# Editing a minibinder against a DUF899 domain-containing protein

Target, a DUF899 domain-containing protein from the Terrabacteria group: MFGPSYDAGCPTCSSSADAVNGVLPHLNARDATMVYVSRAPLEKLLAYKRRMGWSFPWVSSASSEFNFDFSVSRTEEQTREAFKPMIDAGIPPIVDHLASASGTDVVGYLSEGPGFSTFVHDDGAIYHAYSTTARGLEFLMGYYPILDRAPKGRDEADSPFWLRRHDEYAQRAK

Starting binder: MSDDEQIAAMLLAIAALIREESRRVLLVFNGSAAREVLEDESGEPVEREIGGDRWVFNSPRFRH

Predicted complex (target, then binder):
């Protein structure tokens, strides 16, 4: 969501955070808790959290190589190698849009992949239970199954160009 | 630092978060989620001691 070169959180990742913002008390009632993790400095994360009105805990990994070991963050060299076919064929308009909206360049944007993992502390041990990335994260975007039950459905063709941070949608003319 | 040291530092941070919270389950969102620490592609359970904590990877008990 929020890499070292970002000026603000990715709009797509921010929309999933909106969709899960109120779940923490319900998770707590079922012996679970949550944390968001990003590479941006903590002061940037806290400022953005205040702007968005989120209540979940958010920690920074800015001074550690923590994100590089999870295959969701990459160096610039690793990013160029991993996405070379896309870079050589021309950057998709949605990637340009999201990089610009995040306040970074295409390589800086592509180096910050989102992830989701679960851990269980049980009987004196810590179990890794689940990990997913990329399109495996759609279950966190609760507005999509709601739209699927509306007359227009998602109405977004191949890419979610309509997604904005919740305070950036155009106001009605009045 | 080595891959094992970087993985260990991450797992220590997660362990600290779990201990700071009284809940048994931790959901890590939108960060660099921990990769499974797998030495073996067979998918067999792996137990490790890292930072004084016992870790279990690929266990069918909780694996989704």
């Amino acid at each position: 969501m929020f890499g070292p070169s970002y000026d603000a959180g990715c709009p797509t990742c921010s929309s999933s955070a909106d969709a899960v913002n109120g779940v923490l008390p319900h998770l707590n009632a079922r012996d679970a808790t949550m944390v968001y993790v990003s590479r941006a400095p903590l002061e940037k994360l806290l400022a953005y959290k205040r702007r968005m009105g989120w209540s979940f805990p958010w920690v920074s990994s800015a001074s550690s190589e923590f994100n590089f070991d999870f295959s969701v963050s990459r160096t610039e060299e690793q990013t160029r190698e991993a996405f070379k076919p896309m870079i050589d064929a021309g950057i998709p308009p949605i990637v340009d849009h999201l990089a610009s909206a995040s306040g970074t360049d295409v390589v800086g944007y592509l180096s910050e992949g989102p992830g989701f993992s679960t851990f269980v502390h049980d009987d004196g041990a810590i179990y890794h239970a689940y990990s997913t990335t990329a399109r495996g994260l759609e279950f966190l975007m609760g507005y999509y199954p709601i739209l699927d039950r509306a007359p227009k459905g998602r109405d977004e063709a191949d890419s979610p160009f309509w997604l904005r941070r919740h305070d950036e949608y155009a106001q009605r003319a009045k | 630092m080595s891959d094992d040291e970087q993985i260990a530092a991450m797992l220590l941070a997660i362990a600290a978060l779990i201990r700071e919270e009284s809940r048994r389950v931790l959901l890590v969102f939108n960060g660099s989620a921990a990769r499974e620490v797998l030495e073996d592609e067979s998918g067999e359970p792996v137990e490790r001691e890292i930072g004084g904590d016992r870790w279990v990877f690929n266990s069918p008990r909780f694996r989704h």

All structures and effects here are computed, with predictions rather than assays deciding each outcome.

## Step 1: V25→F + E36→S + R61→Q

In the binder's first strand, V25 touches target A32 and V120. Binder loop residue R61 forms a salt bridge with target D122, while helical E36 has no lasting contact.

The edits are predicted to be harmless and are not kept. F25 retains valine's contacts and Q61 only grazes the target, so the salt bridge seems dispensable here.

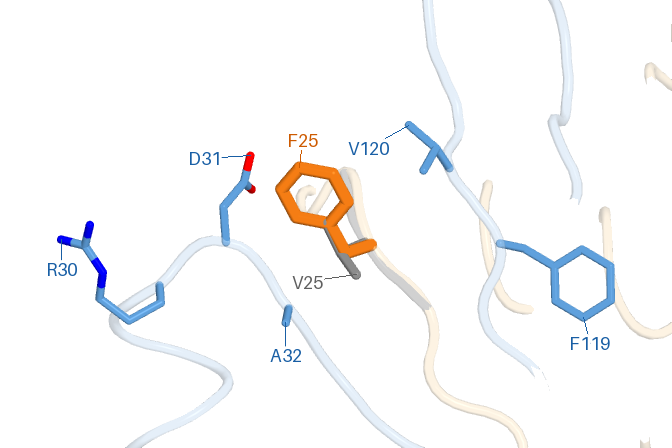
V25→F near target D31, A32 and V120, with the old side chain gray, the new one orange and target residues blue. In every panel, a dashed line is a polar contact in that particular model; the description keeps to bonds found in a majority of the models.

## Step 2: V25→P + N30→L + F62→R

Binder V25 makes backbone hydrogen bonds with target D31 and T33, and N30, in the same strand, with G115. Binder loop residue F62 rests against target V120, D122 and Y127.

Predicted affinity falls sharply, and the starting design stays. No reliable complex emerges. Proline lacks the amide hydrogen used in strand pairing, making it a plausible cause, though not an isolated one.

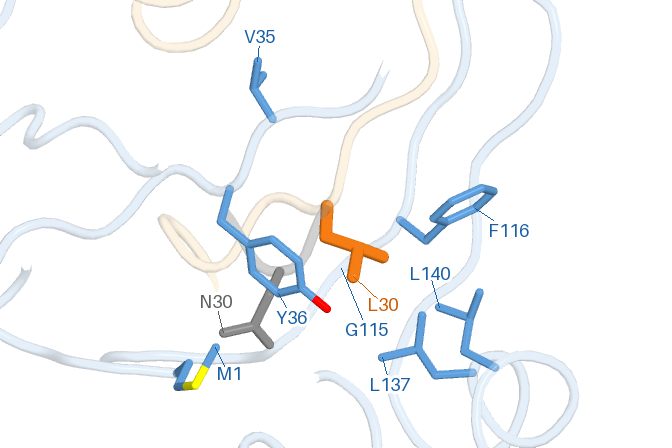
N30→L near target Y36, G115 and F116.

## Step 3: Q6→Y + A9→I + F29→H

In the binder's first helix, Q6 hydrogen-bonds to target E65 and A9 makes no stable contact. Binder strand residue F29 lies among target V20, M34, Y36, F116 and L140.

The modelled interface improves, and this becomes the best design so far. The binder repositions: Y6 hydrogen-bonds to the target's V37 backbone and touches R39 and S61, while I9 meets target S61 and F66. H29 keeps its backbone pairing but, of the five neighbours, retains only Y36. Better helix anchoring may outweigh that loss.

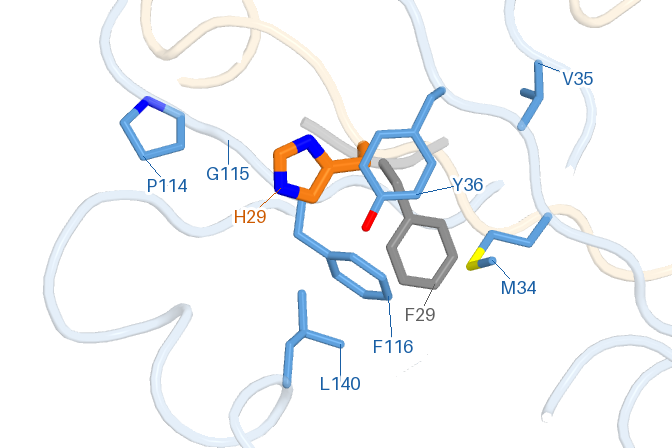
F29→H near target M34, Y36, F116 and L140.

## Step 4: S32→H + I50→Y

S32, in the binder's second helix, touches target G113 and T133. I50, in its second strand, touches target F68.

The pair is predicted to diminish binding and is dropped. H32 loses T133 and Y50 has no persistent partner, suggesting that the larger rings fit these sites less well.

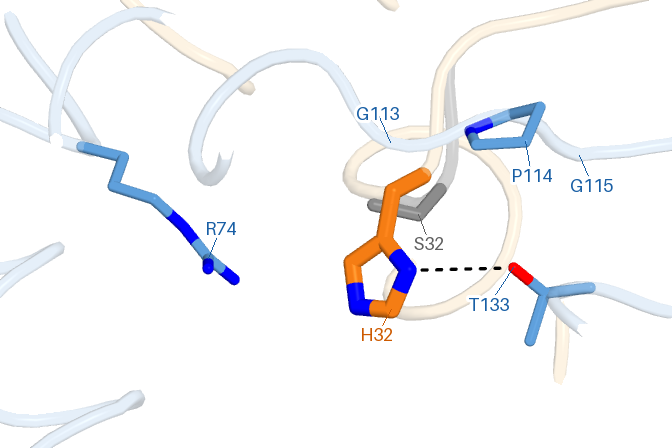
S32→H near target G113 and T133.

## Step 5: E21→L + E36→L

Both glutamates lie in binder helices. E21 hydrogen-bonds to target T33, and E36 now forms a salt bridge with target R74.

The modelled interface deteriorates severely, so neither edit is kept. The binder has no dependable placement. Leucine can make neither polar interaction, which may explain the result.

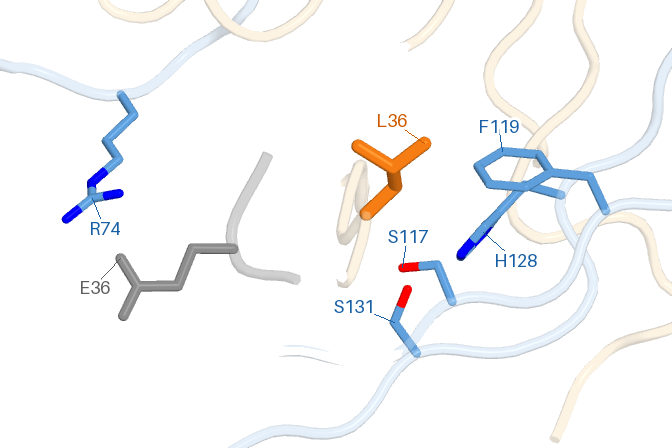
E36→L, overlaid on the earlier design's pose, near target R74, F119 and H128.

## Step 6: R23→P + R24→I

Binder loop residue R23 touches target N28 and D31 through T33. R24 begins the binder's first strand, pairing with target D31 and H121 and forming a salt bridge with D122.

Predicted affinity rises, and both edits are carried forward. P23 now pairs with target H121, and I24 takes over V25's original contacts with target D31, A32, T33 and V120. The strand has slid by one residue, so the positions that follow also change partners. Isoleucine's preference for strands and proline's rigidity may favor this alignment.

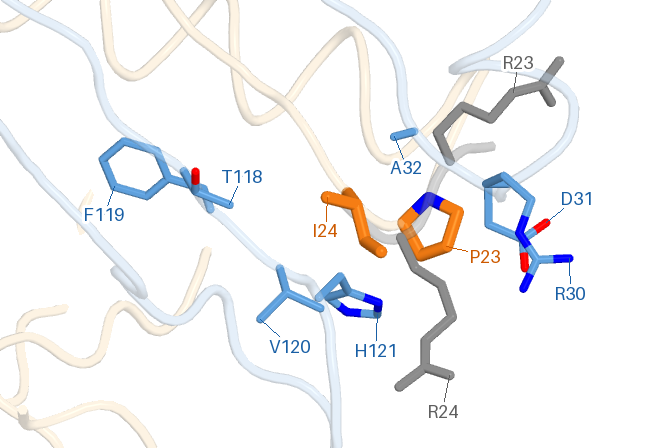
R23→P and R24→I near target D31, A32, V120 and H121.

## Step 7: L27→F + H29→W

In the realigned binder strand, L27 touches target V35 and V37. H29 lies against target G115 and F116 and hydrogen-bonds to S117.

These edits are predicted to be very harmful and are discarded. F27 adds target F119, but W29 loses the S117 hydrogen bond, and binder D3 loses a salt bridge with target R39. The larger rings may crowd the interface.

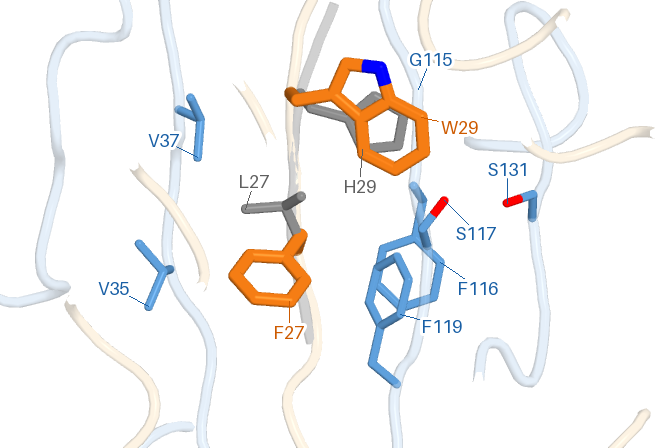
L27→F and H29→W near target V35, F116, S117 and F119.

## Step 8: Y6→I + L26→I + V28→A + F62→K

Binder Y6 holds the helix against target V37 through R39. In the binder strand, L26 touches target L27, M34, F116 and T118, and V28 touches Y36. Binder F62 meets target V120, Y127 and A129.

Predicted affinity is far lower, and the edits are rejected. No credible complex is modelled. Two rings disappear and two strand side chains change shape, so the cause cannot be singled out.

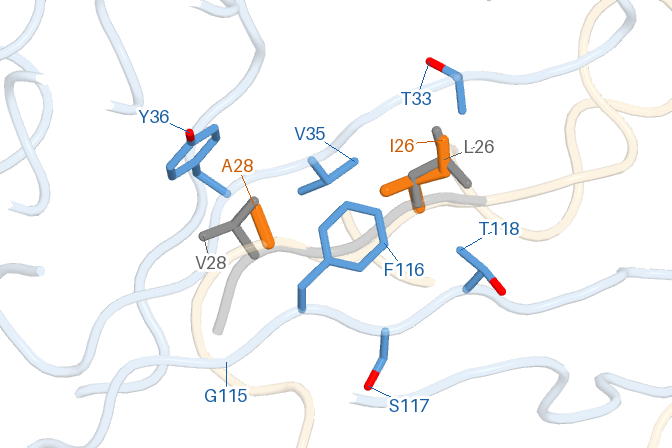
L26→I and V28→A near target V35, Y36, F116 and T118.

## Step 9: S22→A + L27→V + N30→D + F62→Y

In the binder's loops, S22 touches target D31 and A32, and F62 touches V120, Y127 and A129. In its strand, L27 meets target V35 and V37, and N30 hydrogen-bonds to S111 and E112.

The set is predicted to boost binding, giving a new best design so far. A22 touches target A32 and T33, and V27 touches V35 and F119. D30 forms a salt bridge with target R39, while Y62 keeps the ring contacts and hydrogen-bonds to D122. These polar matches plausibly help, although no edit is tested alone.

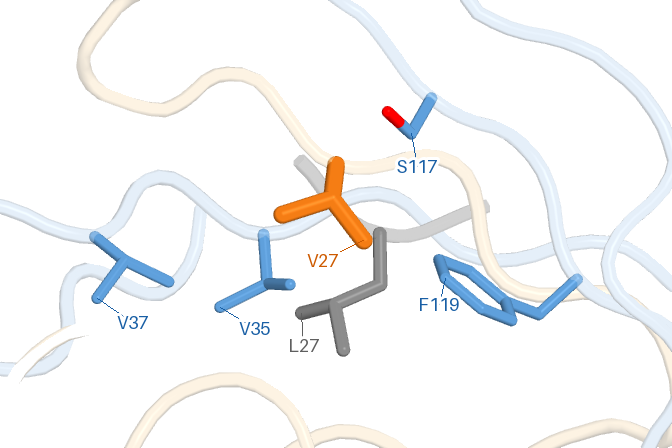
L27→V near target V35, V37 and F119.

## Step 10: Y6→E + A22→P + V25→A + V27→L

Binder Y6 meets target V37 through R39 and S61, and A22 meets A32 and T33. In the binder strand, V25 pairs with target F119, and V27 touches V35 and F119.

Predicted affinity drops steeply, and nothing is retained. The strand still pairs, but the binder shifts, E6 moves to target S71, and binder M1 and D3 lose contacts. Removing tyrosine may unseat the helix.

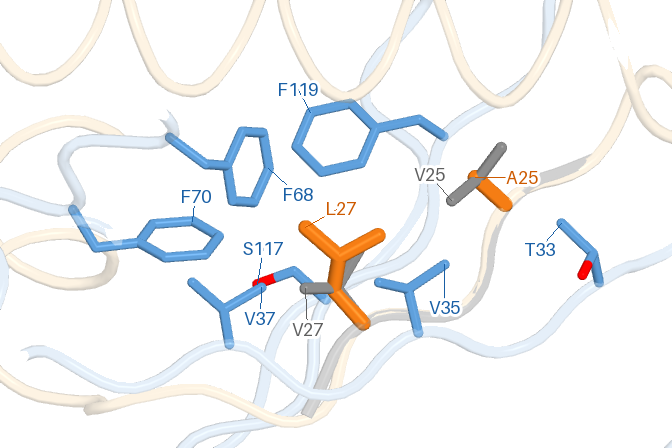
V25→A and V27→L near target V35, V37 and F119.

## Step 11: I9→A + I14→V + G31→P + E39→A

In the binder's first helix, I9 touches target S61 and F66, and I14 touches F119. In its second, G31 pairs with target G113 and E39 has no regular partner.

Predicted affinity is essentially unchanged, and the edits are set aside. A9 and V14 keep the same neighbours, so isoleucine's bulk seems unnecessary. P31 trades the backbone bond for contact with target G113, P114 and T133.

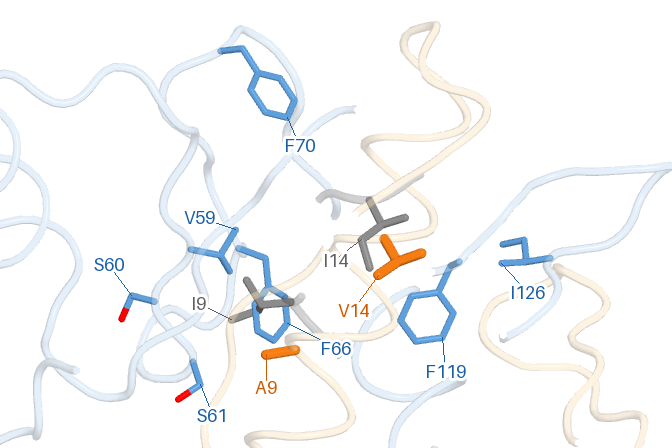
I9→A and I14→V near target S61, F66 and F119.

## Step 12: Y6→R + D30→L + Y62→W

Binder Y6 and D30 both engage target R39, through ring contact and a salt bridge respectively. Binder Y62 hydrogen-bonds to target D122.

The modelled interface deteriorates greatly, and the best design so far stands. W62 still bonds to D122, but the binder shifts: R6 finds no stable partner, and L30 turns to the target's N-terminus and E112 through P114. Losing the interactions around target R39 is a likely contributor.

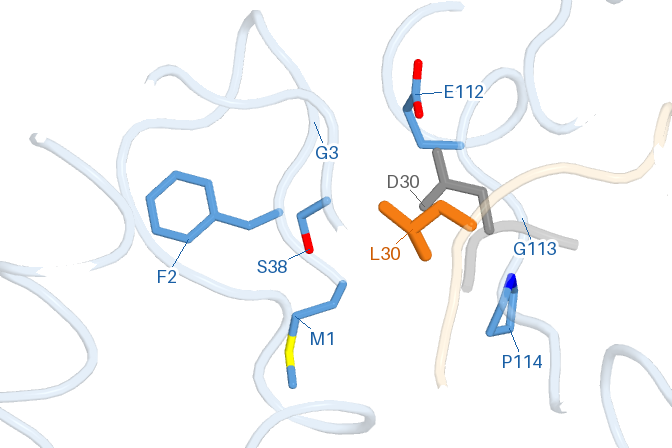
D30→L near target M1, F2, E112 and P114.

## Step 13: S2→T + V37→L

Near the binder's N-terminus, S2 just brushes target R39. V37, in its second helix, makes no sustained contact.

The pair is predicted to be neutral and is not adopted. T2 remains peripheral, and L37 reaches target F119 and H128. Added contact evidently need not raise predicted affinity.

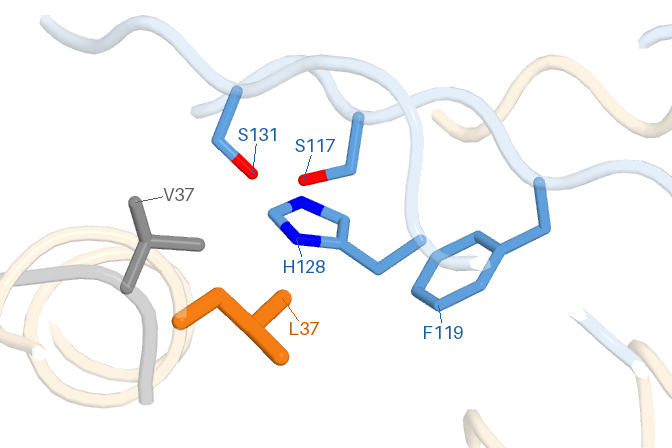
V37→L near target F119 and H128.

## Step 14: A8→L + I9→L + E36→K + R54→Q

In the binder's first helix, A8 touches target F70, and I9 touches S61 and F66. Binder E36 now has no steady partner. R54, in the binder's third strand, touches target A125 and pairs with I126.

The combination is predicted to diminish binding greatly and is abandoned. No convincing placement is found. Leucine may be too large at position 8, but the contacts do not settle the cause.

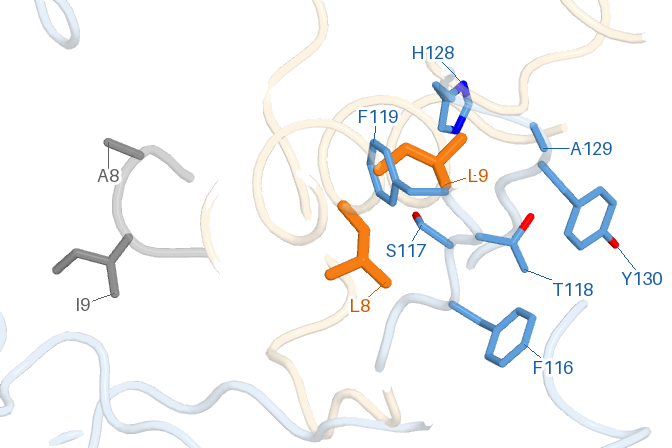
A8→L and I9→L, overlaid on the earlier design's pose, with target F116, F119 and H128.

## Step 15: I7→L + V27→K + Y62→A

Binder helix residue I7 has no lasting contact. Binder V27 sits against target V35 and F119, and Y62 against V120, Y127 and A129.

Predicted affinity is much lower, so the edits go no further. The complex cannot be modelled confidently. Putting a charge on a hydrophobic patch and removing the loop's ring could each be costly.

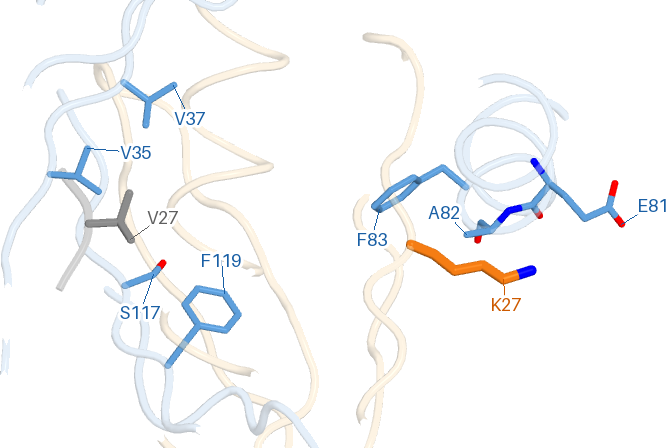
V27→K, overlaid on the earlier design's pose, near target V35, V37 and F119.

## Step 16: M1→V + S59→G

Binder M1 touches target S61 and A62, and binder loop residue S59 touches target Y127.

These edits are predicted to be harmful and are left out. V1 gains a hydrogen bond to target R39 but loses A62, while G59 loses Y127. Shorter reach or a more flexible loop may be responsible.

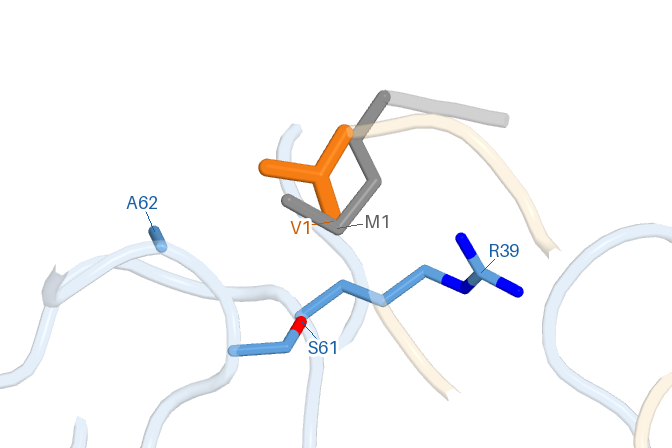
M1→V near target R39, S61 and A62.

## Step 17: S2→T + V37→L + S59→D

Binder S2 grazes target R39, binder V37 lacks a stable partner, and binder S59 touches target Y127.

Predicted affinity holds about level, and the edits are not kept. T2 touches target V72 and S73, L37 again reaches F119 and H128, and D59 retains Y127. Comparison with step 13 suggests that aspartate serves as well as serine at position 59.

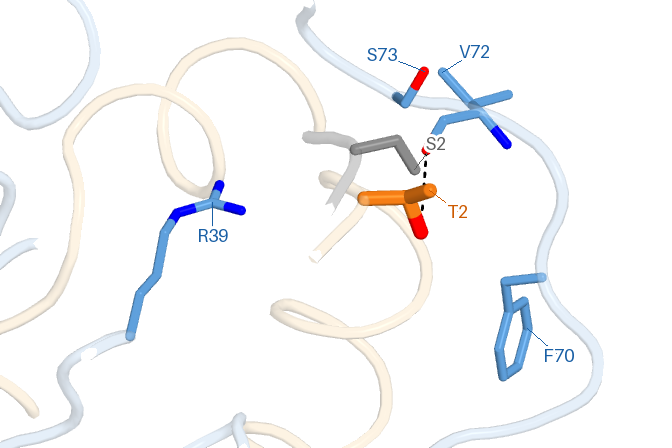
S2→T near target R39, V72 and S73.

## The resulting design

The best design overall combines steps 3, 6 and 9. Its interface is confidently modelled, and its predicted affinity is far higher than at the start.

Final binder: MSDDEYIAIMLLAIAALIREEAPIVLVVHDGSAAREVLEDESGEPVEREIGGDRWVFNSPRYRH

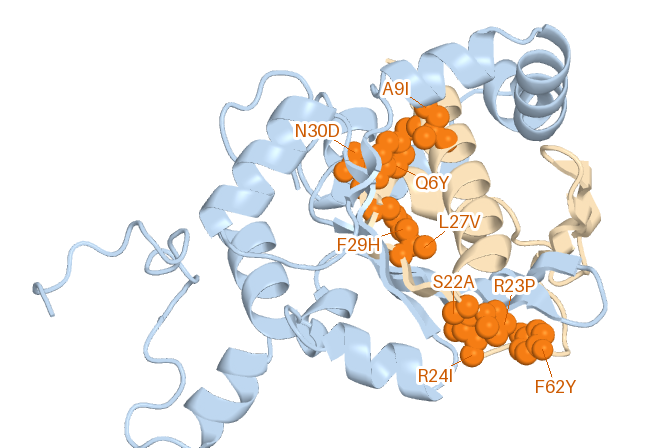
The final complex, with the target pale blue, the binder pale orange and side chains that differ from the start as orange spheres.

## What this target wants from a binder

The predictions favor a binder strand paired on both sides, with target D31 through V37 and G115 through H121. Binder P23 and I24 lead into it, followed by medium-sized hydrophobic residues at 26 to 28, histidine at 29 for target S117, and aspartate at 30 for target R39. Binder R54 and V56 add backbone pairing with target I126 and H128.

The favored first helix carries tyrosine at 6, an acidic residue at 3 facing target R39, and nonpolar side chains at 9 and 14, where smaller ones are tolerated. An aromatic residue at binder position 62 covers target V120 and Y127, with tyrosine also bonding to D122.

The predictions disfavor sets of edits that replace binder Y6, put proline, lysine or larger rings within the paired stretch at 25 to 29, remove the ring at 62, or swap interacting acidic residues for leucine. Because these edits came in groups, each individual preference remains an inference.